Reading a nanobody interface on a DjlA N-terminal domain

The surface our binder covers is a patch of helices and connecting loops on a co-chaperone DjlA N-terminal domain-containing protein from Pseudomonadota. The binder is a nanobody, with binding loops CDR1, CDR2 and CDR3. All structures and outcomes here are model predictions, and experiments might show something different.

Target: MLARRELDAQEALVCTMVLVAAADGRMSDREIGVMSGLVQTLPVFHTFSSEQLQSATGMAAELLGQEDGLAQAARLIRAALGDRLRETAYALACEVIAADHAVGQTALQMLDFVRTELHLDPLVAAALERGVRARYQTA

Starting nanobody: QVQLVESGGGLVQPGGSLRLSCAASRSISGFVAVGWYRQAPGKERESVASHVLGRFENYADSVKGRFTISRDNAKNTVYLQMNSLKPEDTAVYYCTTKDVFPPRRSWGQGTQVTVSS

Predicted structure:
């Protein structure tokens, strides 16, 4: 089995979303739809095809199945993203969480893991969480 | 903490089929990966098939097109359908699960598959 040695930035963003989406052990069709929508609309993913999304998602899934896959994923994501895109990664992770109406404790723990491994300023992380959550509130 | 019990192994002629089952003591829907490894005498344990995130099936090149992994979450059971068996498939087959958080892998005791004339 071949393991990836490096990710590009777009792959790292997808991998970040997969970690949070898969925190309870599987990915729902809803979470895949959210990820697809983000990839199709956000400037950071320009020229990133649906085939690339499928490939990056499969790569992230393969990583999570490996012995030290979570730690390896965190290392690869951190190495691929500069400070600006680490904020982007966290915002995308928050989007996946906010779009899922049945969020469990494991998904919230994974979000906290992502924040920690990306070395995000707590004030920045809180602002991103609030901004994303505001988009999904009702009444 | 999950107990995994394999069954369905045995002696079979080349070209034959077997279906392995793995009964889990707890729900399997929460594991990031469920799958099958095998170990032949004198060889390293190798991945055979896995079902990851409830969506992705992965197979070793040597078994693609012949083996199929499946799962029944209601029965907490993982299956491996093995068709067109060859003597090189002779091994102890192990069921395995992997958690996301904390990352942890569990193994069954294994079931012997012997393919011989």
């Amino acid at each position: 089995m071949l393991a990836r040695r490096e990710l590009d930035a777009q792959e790292a963003l997808v991998c970040t979303m997969v970690l949070v989406a898969a925190a309870d052990g599987r990915m729902s069709d809803r979470e895949i739809g959210v990820m697809s929508g983000l990839v199709q609309t956000l400037p950071v993913f320009h020229t990133f095809s649906s085939e690339q999304l499928q490939s990056a998602t499969g790569m992230a899934a393969e990583l999570l199945g490996q012995e030290d896959g979570l730690a390896q994923a965190a290392r690869l994501i951190r190495a691929a993203l500069g400070d600006r895109l680490r904020e982007t990664a966290y915002a995308l992770a928050c989007e996946v969480i906010a779009a899922d109406h049945a969020v469990g404790q494991t998904a919230l723990q994974m979000l906290d893991f992502v924040r920690t491994e990306l070395h995000l300023d707590p004030l920045v992380a809180a602002a991103l969480e609030r901004g994303v959550r505001a988009r999904y509130q009702t009444a | 903490q999950v107990q995994l019990v394999e069954s369905g192994g045995g002696l079979v002629q080349p070209g034959g089929s077997l279906r392995l089952s793995c009964a889990a003591s707890r729900s399997i829907s929460g594991f990031v990966a469920v799958g099958w490894y095998r170990q032949a005498p004198g060889k390293e344990r190798e991945s055979v098939a896995s079902h990851v995130l409830g969506r992705f099936e992965n197979y070793a090149d040597s078994v693609k097109g012949r083996f199929t992994i499946s799962r029944d979450n209601a029965k907490n059971t993982v299956y491996l359908q093995m068709n067109s068996l060859k003597p090189e498939d002779t091994a102890v087959y192990y069921c395995t699960t992997k958690d996301v958080f904390p990352p942890r892998r569990s193994w069954g005791q294994g079931t012997q598959v012997t393919v011989s004339s």

Numbering is sequential along each chain, with no antibody scheme. Each candidate carries nanobody mutations and is compared with the parent sequence, the best design so far.

Problem. Should we prioritize G30Y in CDR1 together with L53Y in CDR2?

Solution. No, predicted binding falls. Neither the start nor this candidate docks convincingly, so contacts cannot explain the result, and we cannot blame either tyrosine alone. We keep the start.

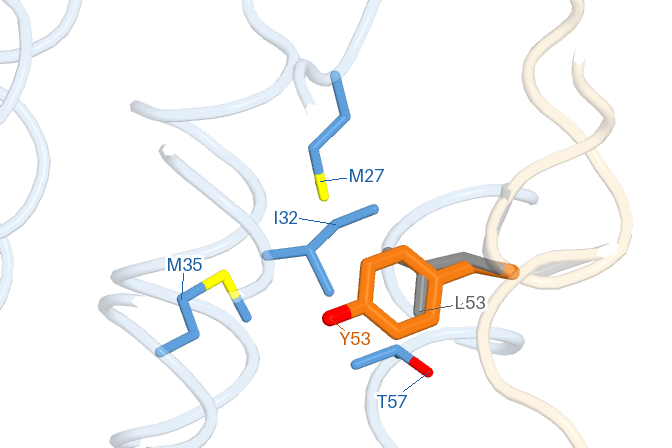
L53Y near target M27, I32, M35 and T57, with the old binder overlaid on the new pose (old side chain gray, new orange, target blue). The close-ups each come from a single predicted structure, whose polar contacts are dashed; only those that persist from model to model count as bonds in the text.

Problem. Is V100L, in CDR3, an upgrade?

Solution. Yes, a predicted upgrade. A credible binding position now emerges, with L100 against target L64 and M110. Leucine's extra reach probably lets it meet these hydrophobic side chains. This becomes the parent sequence.

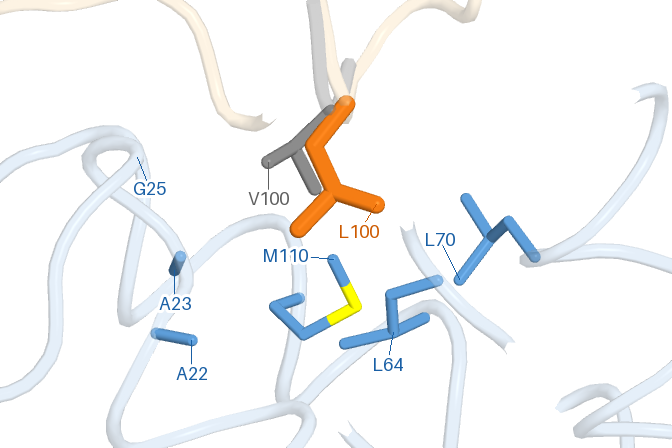
V100L beside target A22, L64, L70 and M110.

Problem. Suppose we order V52M, in CDR2. Does it bind better or worse than the parent sequence?

Solution. Worse, by prediction. V52 rests on target A61 and G65, whereas methionine leaves the docking uncertain. Such small residues let the binder come close, perhaps too close for a longer side chain. Valine stays.

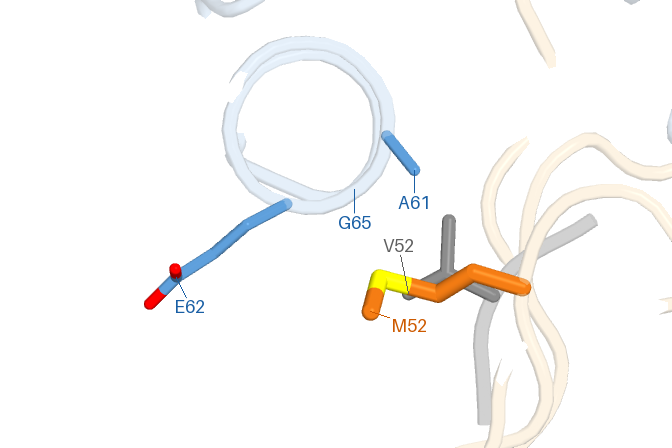
V52M beside target A61, E62 and G65.

Problem. Would binding be better or worse after L53I?

Solution. Neither; it is expected to be similar. Isoleucine loses leucine's contact with target R26 but keeps A22, M27, A61 and the hydrogen bond between its backbone and M27's. Either aliphatic shape seems to fit, and we keep leucine.

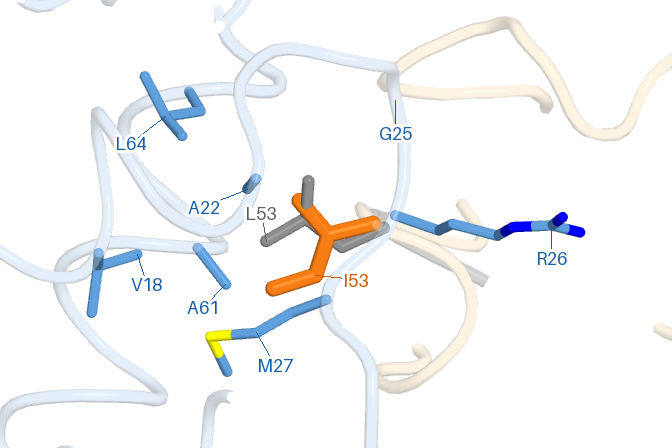
L53I among target A22, R26, M27 and A61.

Problem. Does L100R help, hurt or make no difference?

Solution. It hurts predicted binding badly. Leucine sits against target L64 and M110; with arginine, no dependable arrangement remains. Burying a charge among these nonpolar groups is probably costly, so we leave it behind.

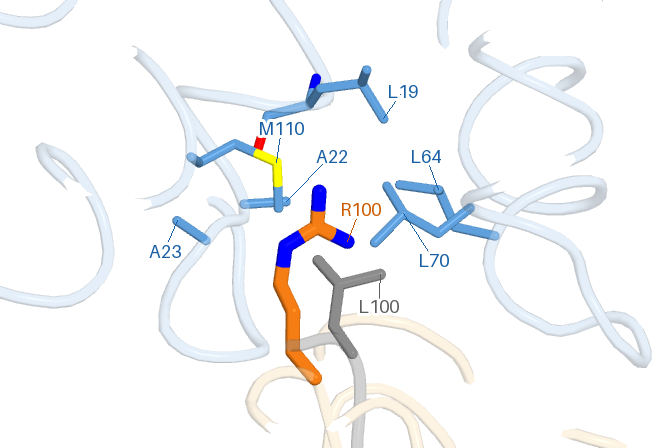
L100R overlaid on the earlier design's pose, near target L64, L70 and M110.

Problem. Does L53F deserve priority?

Solution. No, computed binding falls sharply. Leucine nestles among target A22, R26, M27 and A61, but the phenylalanine candidate has no reliable placement. Since isoleucine is tolerated, the likely trouble is the ring's bulk. Leucine stays.

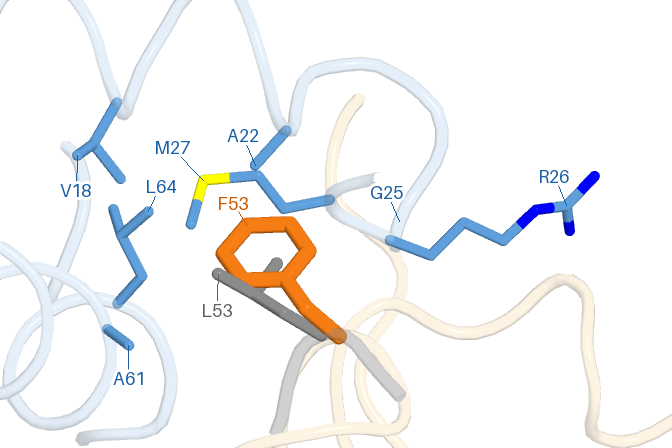
L53F overlaid on the earlier design's pose, among target A22, R26, M27 and A61.

Problem. Does V32K, in CDR1, count as an upgrade?

Solution. No, it is a large predicted downgrade. Valine only grazes target G25 and L64, yet lysine unsettles the whole modelled complex. A lightly touching position may still lack room for a long, charged side chain. We keep valine.

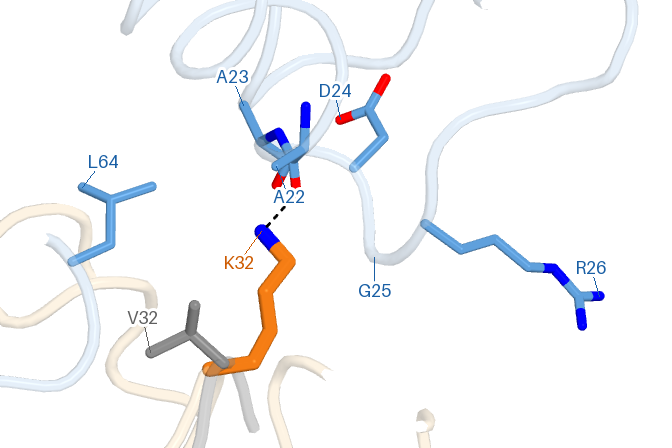
V32K near target D24, G25 and L64.

Problem. If we order K98E, in CDR3, do we get a better or worse binder?

Solution. Much worse, the model says. Lysine lies against target G65, and glutamate leaves no trustworthy docking. Repulsion from nearby target E67 is one possible reason. Lysine stays.

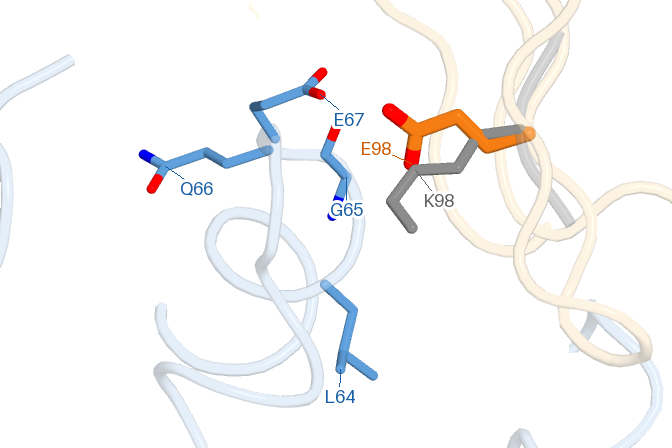
K98E overlaid on the earlier design's pose, near target G65, Q66 and E67.

Problem. Is binding better or worse after G54N, in CDR2?

Solution. Better, as predicted by the model. Glycine brushes target G25, and asparagine brushes R26 as well. Such faint contacts hardly explain the gain, but N54 joins the parent sequence.

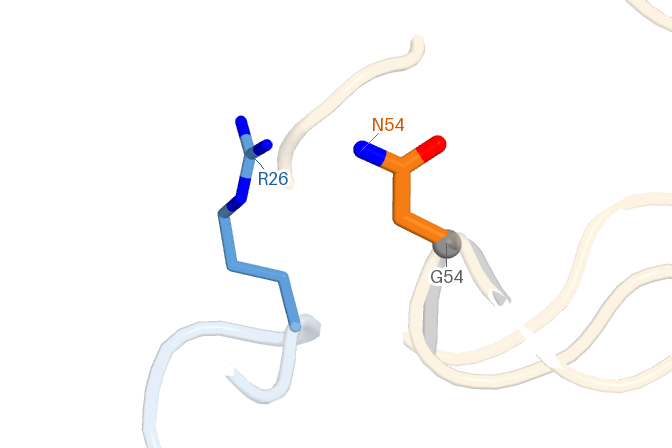
G54N beside target R26.

Problem. How do we rate R55K, in CDR2: helpful, harmful or neutral?

Solution. Harmful to predicted binding. Arginine forms a salt bridge with target D29, hydrogen-bonds to the M27 backbone and lies against M27 and I32. Lysine merely skims I32. Positive charge alone seems insufficient without arginine's reach and broad hydrogen-bonding tip, so R55 stays.

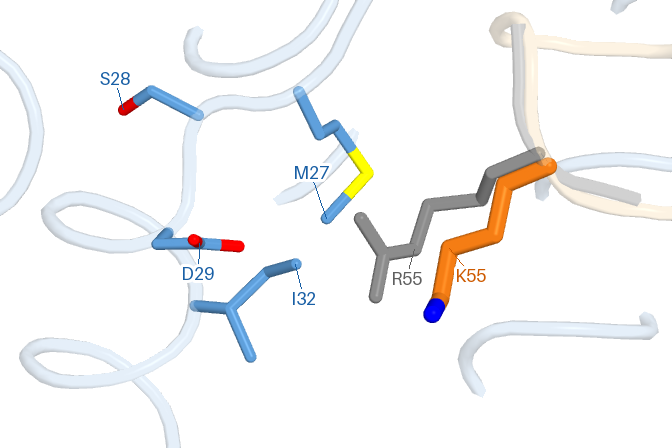
R55K near target M27, D29 and I32.

Problem. Should R55L go high on our list?

Solution. No, expected binding drops steeply. The candidate cannot be placed with confidence, and leucine has no means of replacing arginine's bonds to target D29 and M27. Hydrophobic bulk apparently cannot stand in for them. We keep arginine.

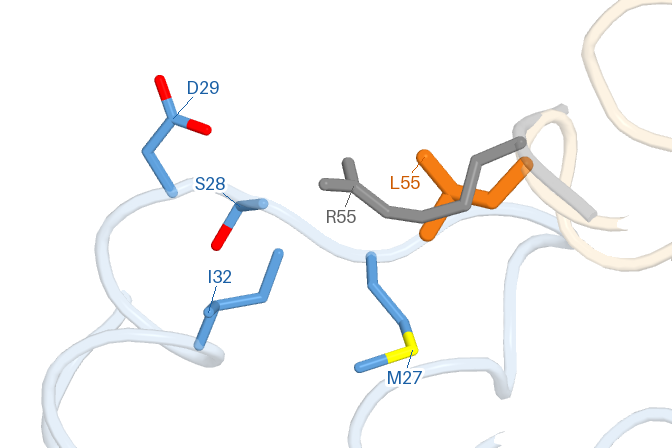
R55L near target M27, D29 and I32.

Problem. Is N58F, at the edge of CDR2, an upgrade?

Solution. Yes, a large predicted upgrade. Asparagine hardly reaches target E62, while phenylalanine settles against both A61 and E62. The ring probably buries more of this helix face, including the nonpolar stem of the glutamate. We carry F58 forward.

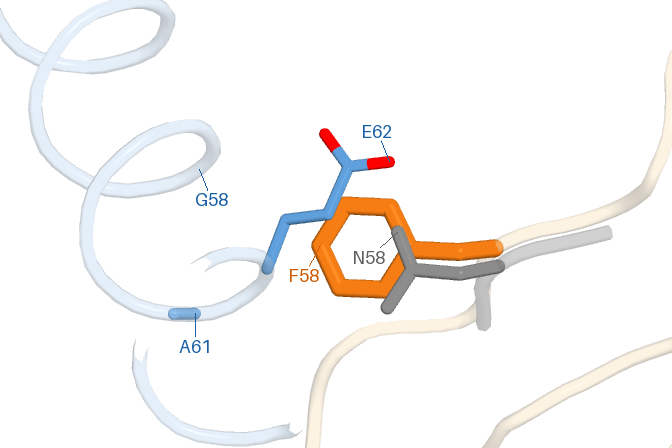
N58F beside target G58, A61 and E62.

Problem. We could order F56L, in CDR2. Does it bind better or worse than the parent sequence?

Solution. Far worse, by prediction. Phenylalanine presses on target T57 and A61; leucine only brushes G58 and A61. Elsewhere, binder R55 gains contact with target M27, while binder K98 loses target E67. Leucine seems too small to cover this stretch of helix, so F56 stays.

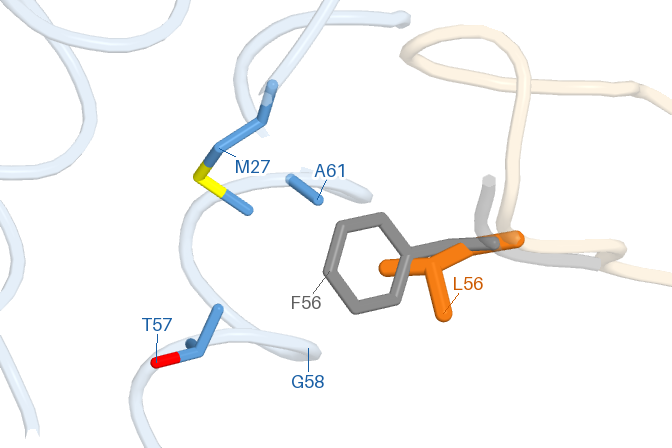
F56L near target T57, G58 and A61.

Problem. Would binding be better or worse with V32I and F56L together?

Solution. Much worse, the prediction suggests. The parent sequence has V32 grazing target G25 and L64, and F56 on target T57 and A61; the candidate has no convincing pose. F56L is already costly alone, so we can say only that V32I fails to rescue it. We take neither.

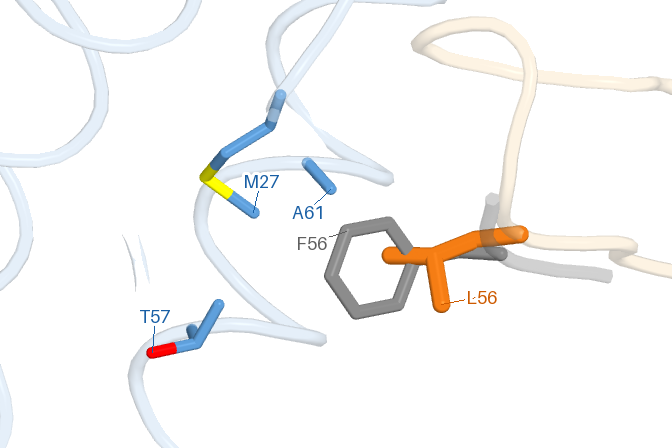
F56L in the double mutant, near target M27, T57 and A61.

Problem. Does N54D help, hurt or come out neutral?

Solution. It is neutral in the model. Aspartate, like asparagine, just touches target G25 and R26. Its negative charge forms no salt bridge with that arginine, which may be why nothing is gained. N54 stays.

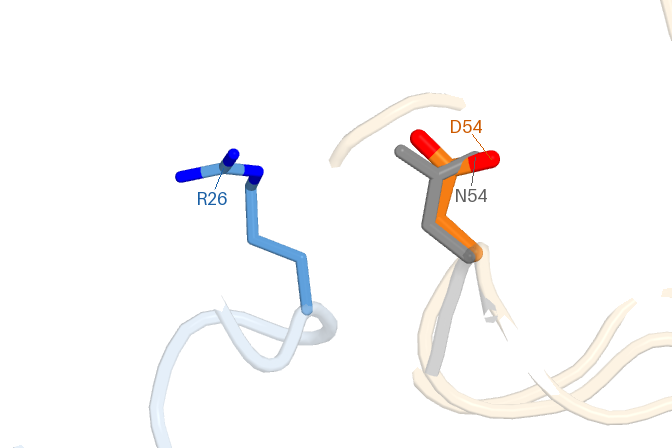
N54D beside target R26.

Problem. Should we prioritize F101L with R105S, both in CDR3?

Solution. Yes, predicted binding rises. L101 keeps phenylalanine's contacts with target L70 and Q109 and adds M110. Serine makes no lasting contact, giving up arginine's salt bridge with target E67 and hydrogen bond to the G65 backbone; binder K98 also loses E67. Improved hydrophobic fit may outweigh these losses, but neither mutation is tested alone. Both enter the parent sequence.

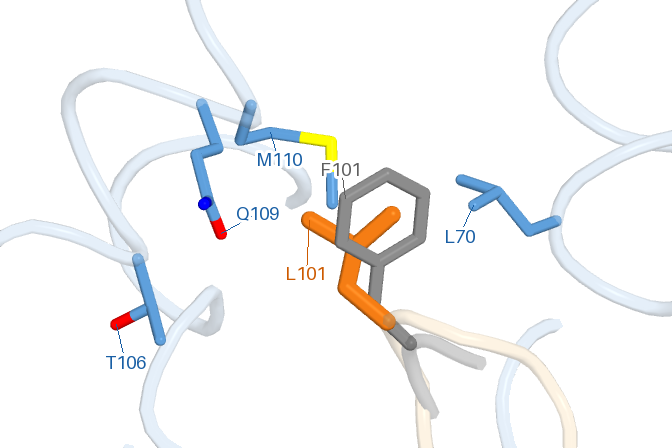
F101L among target L70, T106, Q109 and M110.

Problem. Is L53R an upgrade?

Solution. No, a large predicted downgrade. Arginine still lies against target A22, G25, R26 and M27, and adds hydrogen bonds to the A22 and G25 backbones. However, it loses leucine's contact with A61 and the backbone pairing with M27, while binder V52 loses target G65. The new bonds apparently cannot repay the disturbed fit. Leucine stays.

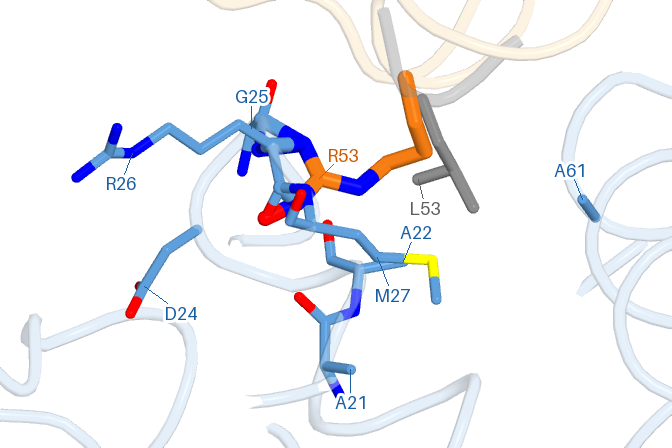
L53R among target A22, G25, R26, M27 and A61.

The best design overall carries G54N, N58F, V100L, F101L and R105S. It is predicted to bind far better than the start, with a confidently modelled interface.

Final nanobody: QVQLVESGGGLVQPGGSLRLSCAASRSISGFVAVGWYRQAPGKERESVASHVLNRFEFYADSVKGRFTISRDNAKNTVYLQMNSLKPEDTAVYYCTTKDLLPPRSSWGQGTQVTVSS

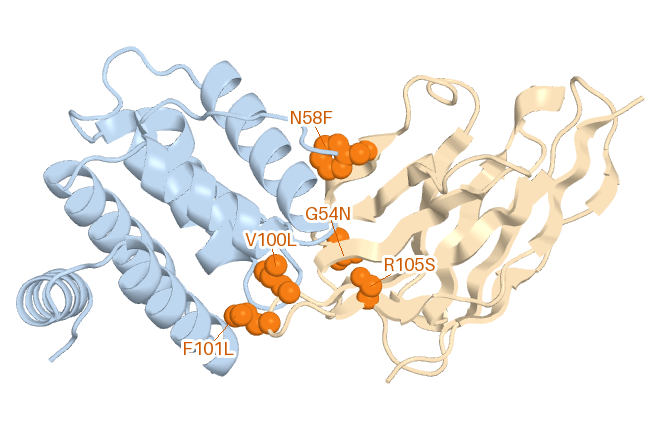
The final complex, with the target pale blue, the binder pale orange and side chains differing from the start as orange spheres.

So what does this target want? In CDR2, the predictions favor a compact V52 over target A61 and G65, and leucine or isoleucine at 53, against target A22, M27 and A61 with its backbone bonded to M27. They favor arginine at 55 to reach target D29 and the M27 backbone, and aromatic rings at 56 and 58 along the target helix from T57 to E62. Binder position 54 does equally well with asparagine or aspartate.

In CDR3, they favor K98 beside target G65 and Q66, and leucine at 100 against target L70 and M110. L101, supported only in combination with S105, extends that hydrophobic patch toward target Q109.

The predictions argue against lysine at binder position 32, methionine at 52, phenylalanine or arginine at 53, lysine or leucine at 55, leucine at 56, glutamate at 98 and arginine at 100. Overall, they favor closely fitted nonpolar side chains, with an arginine placed where the target offers it partners.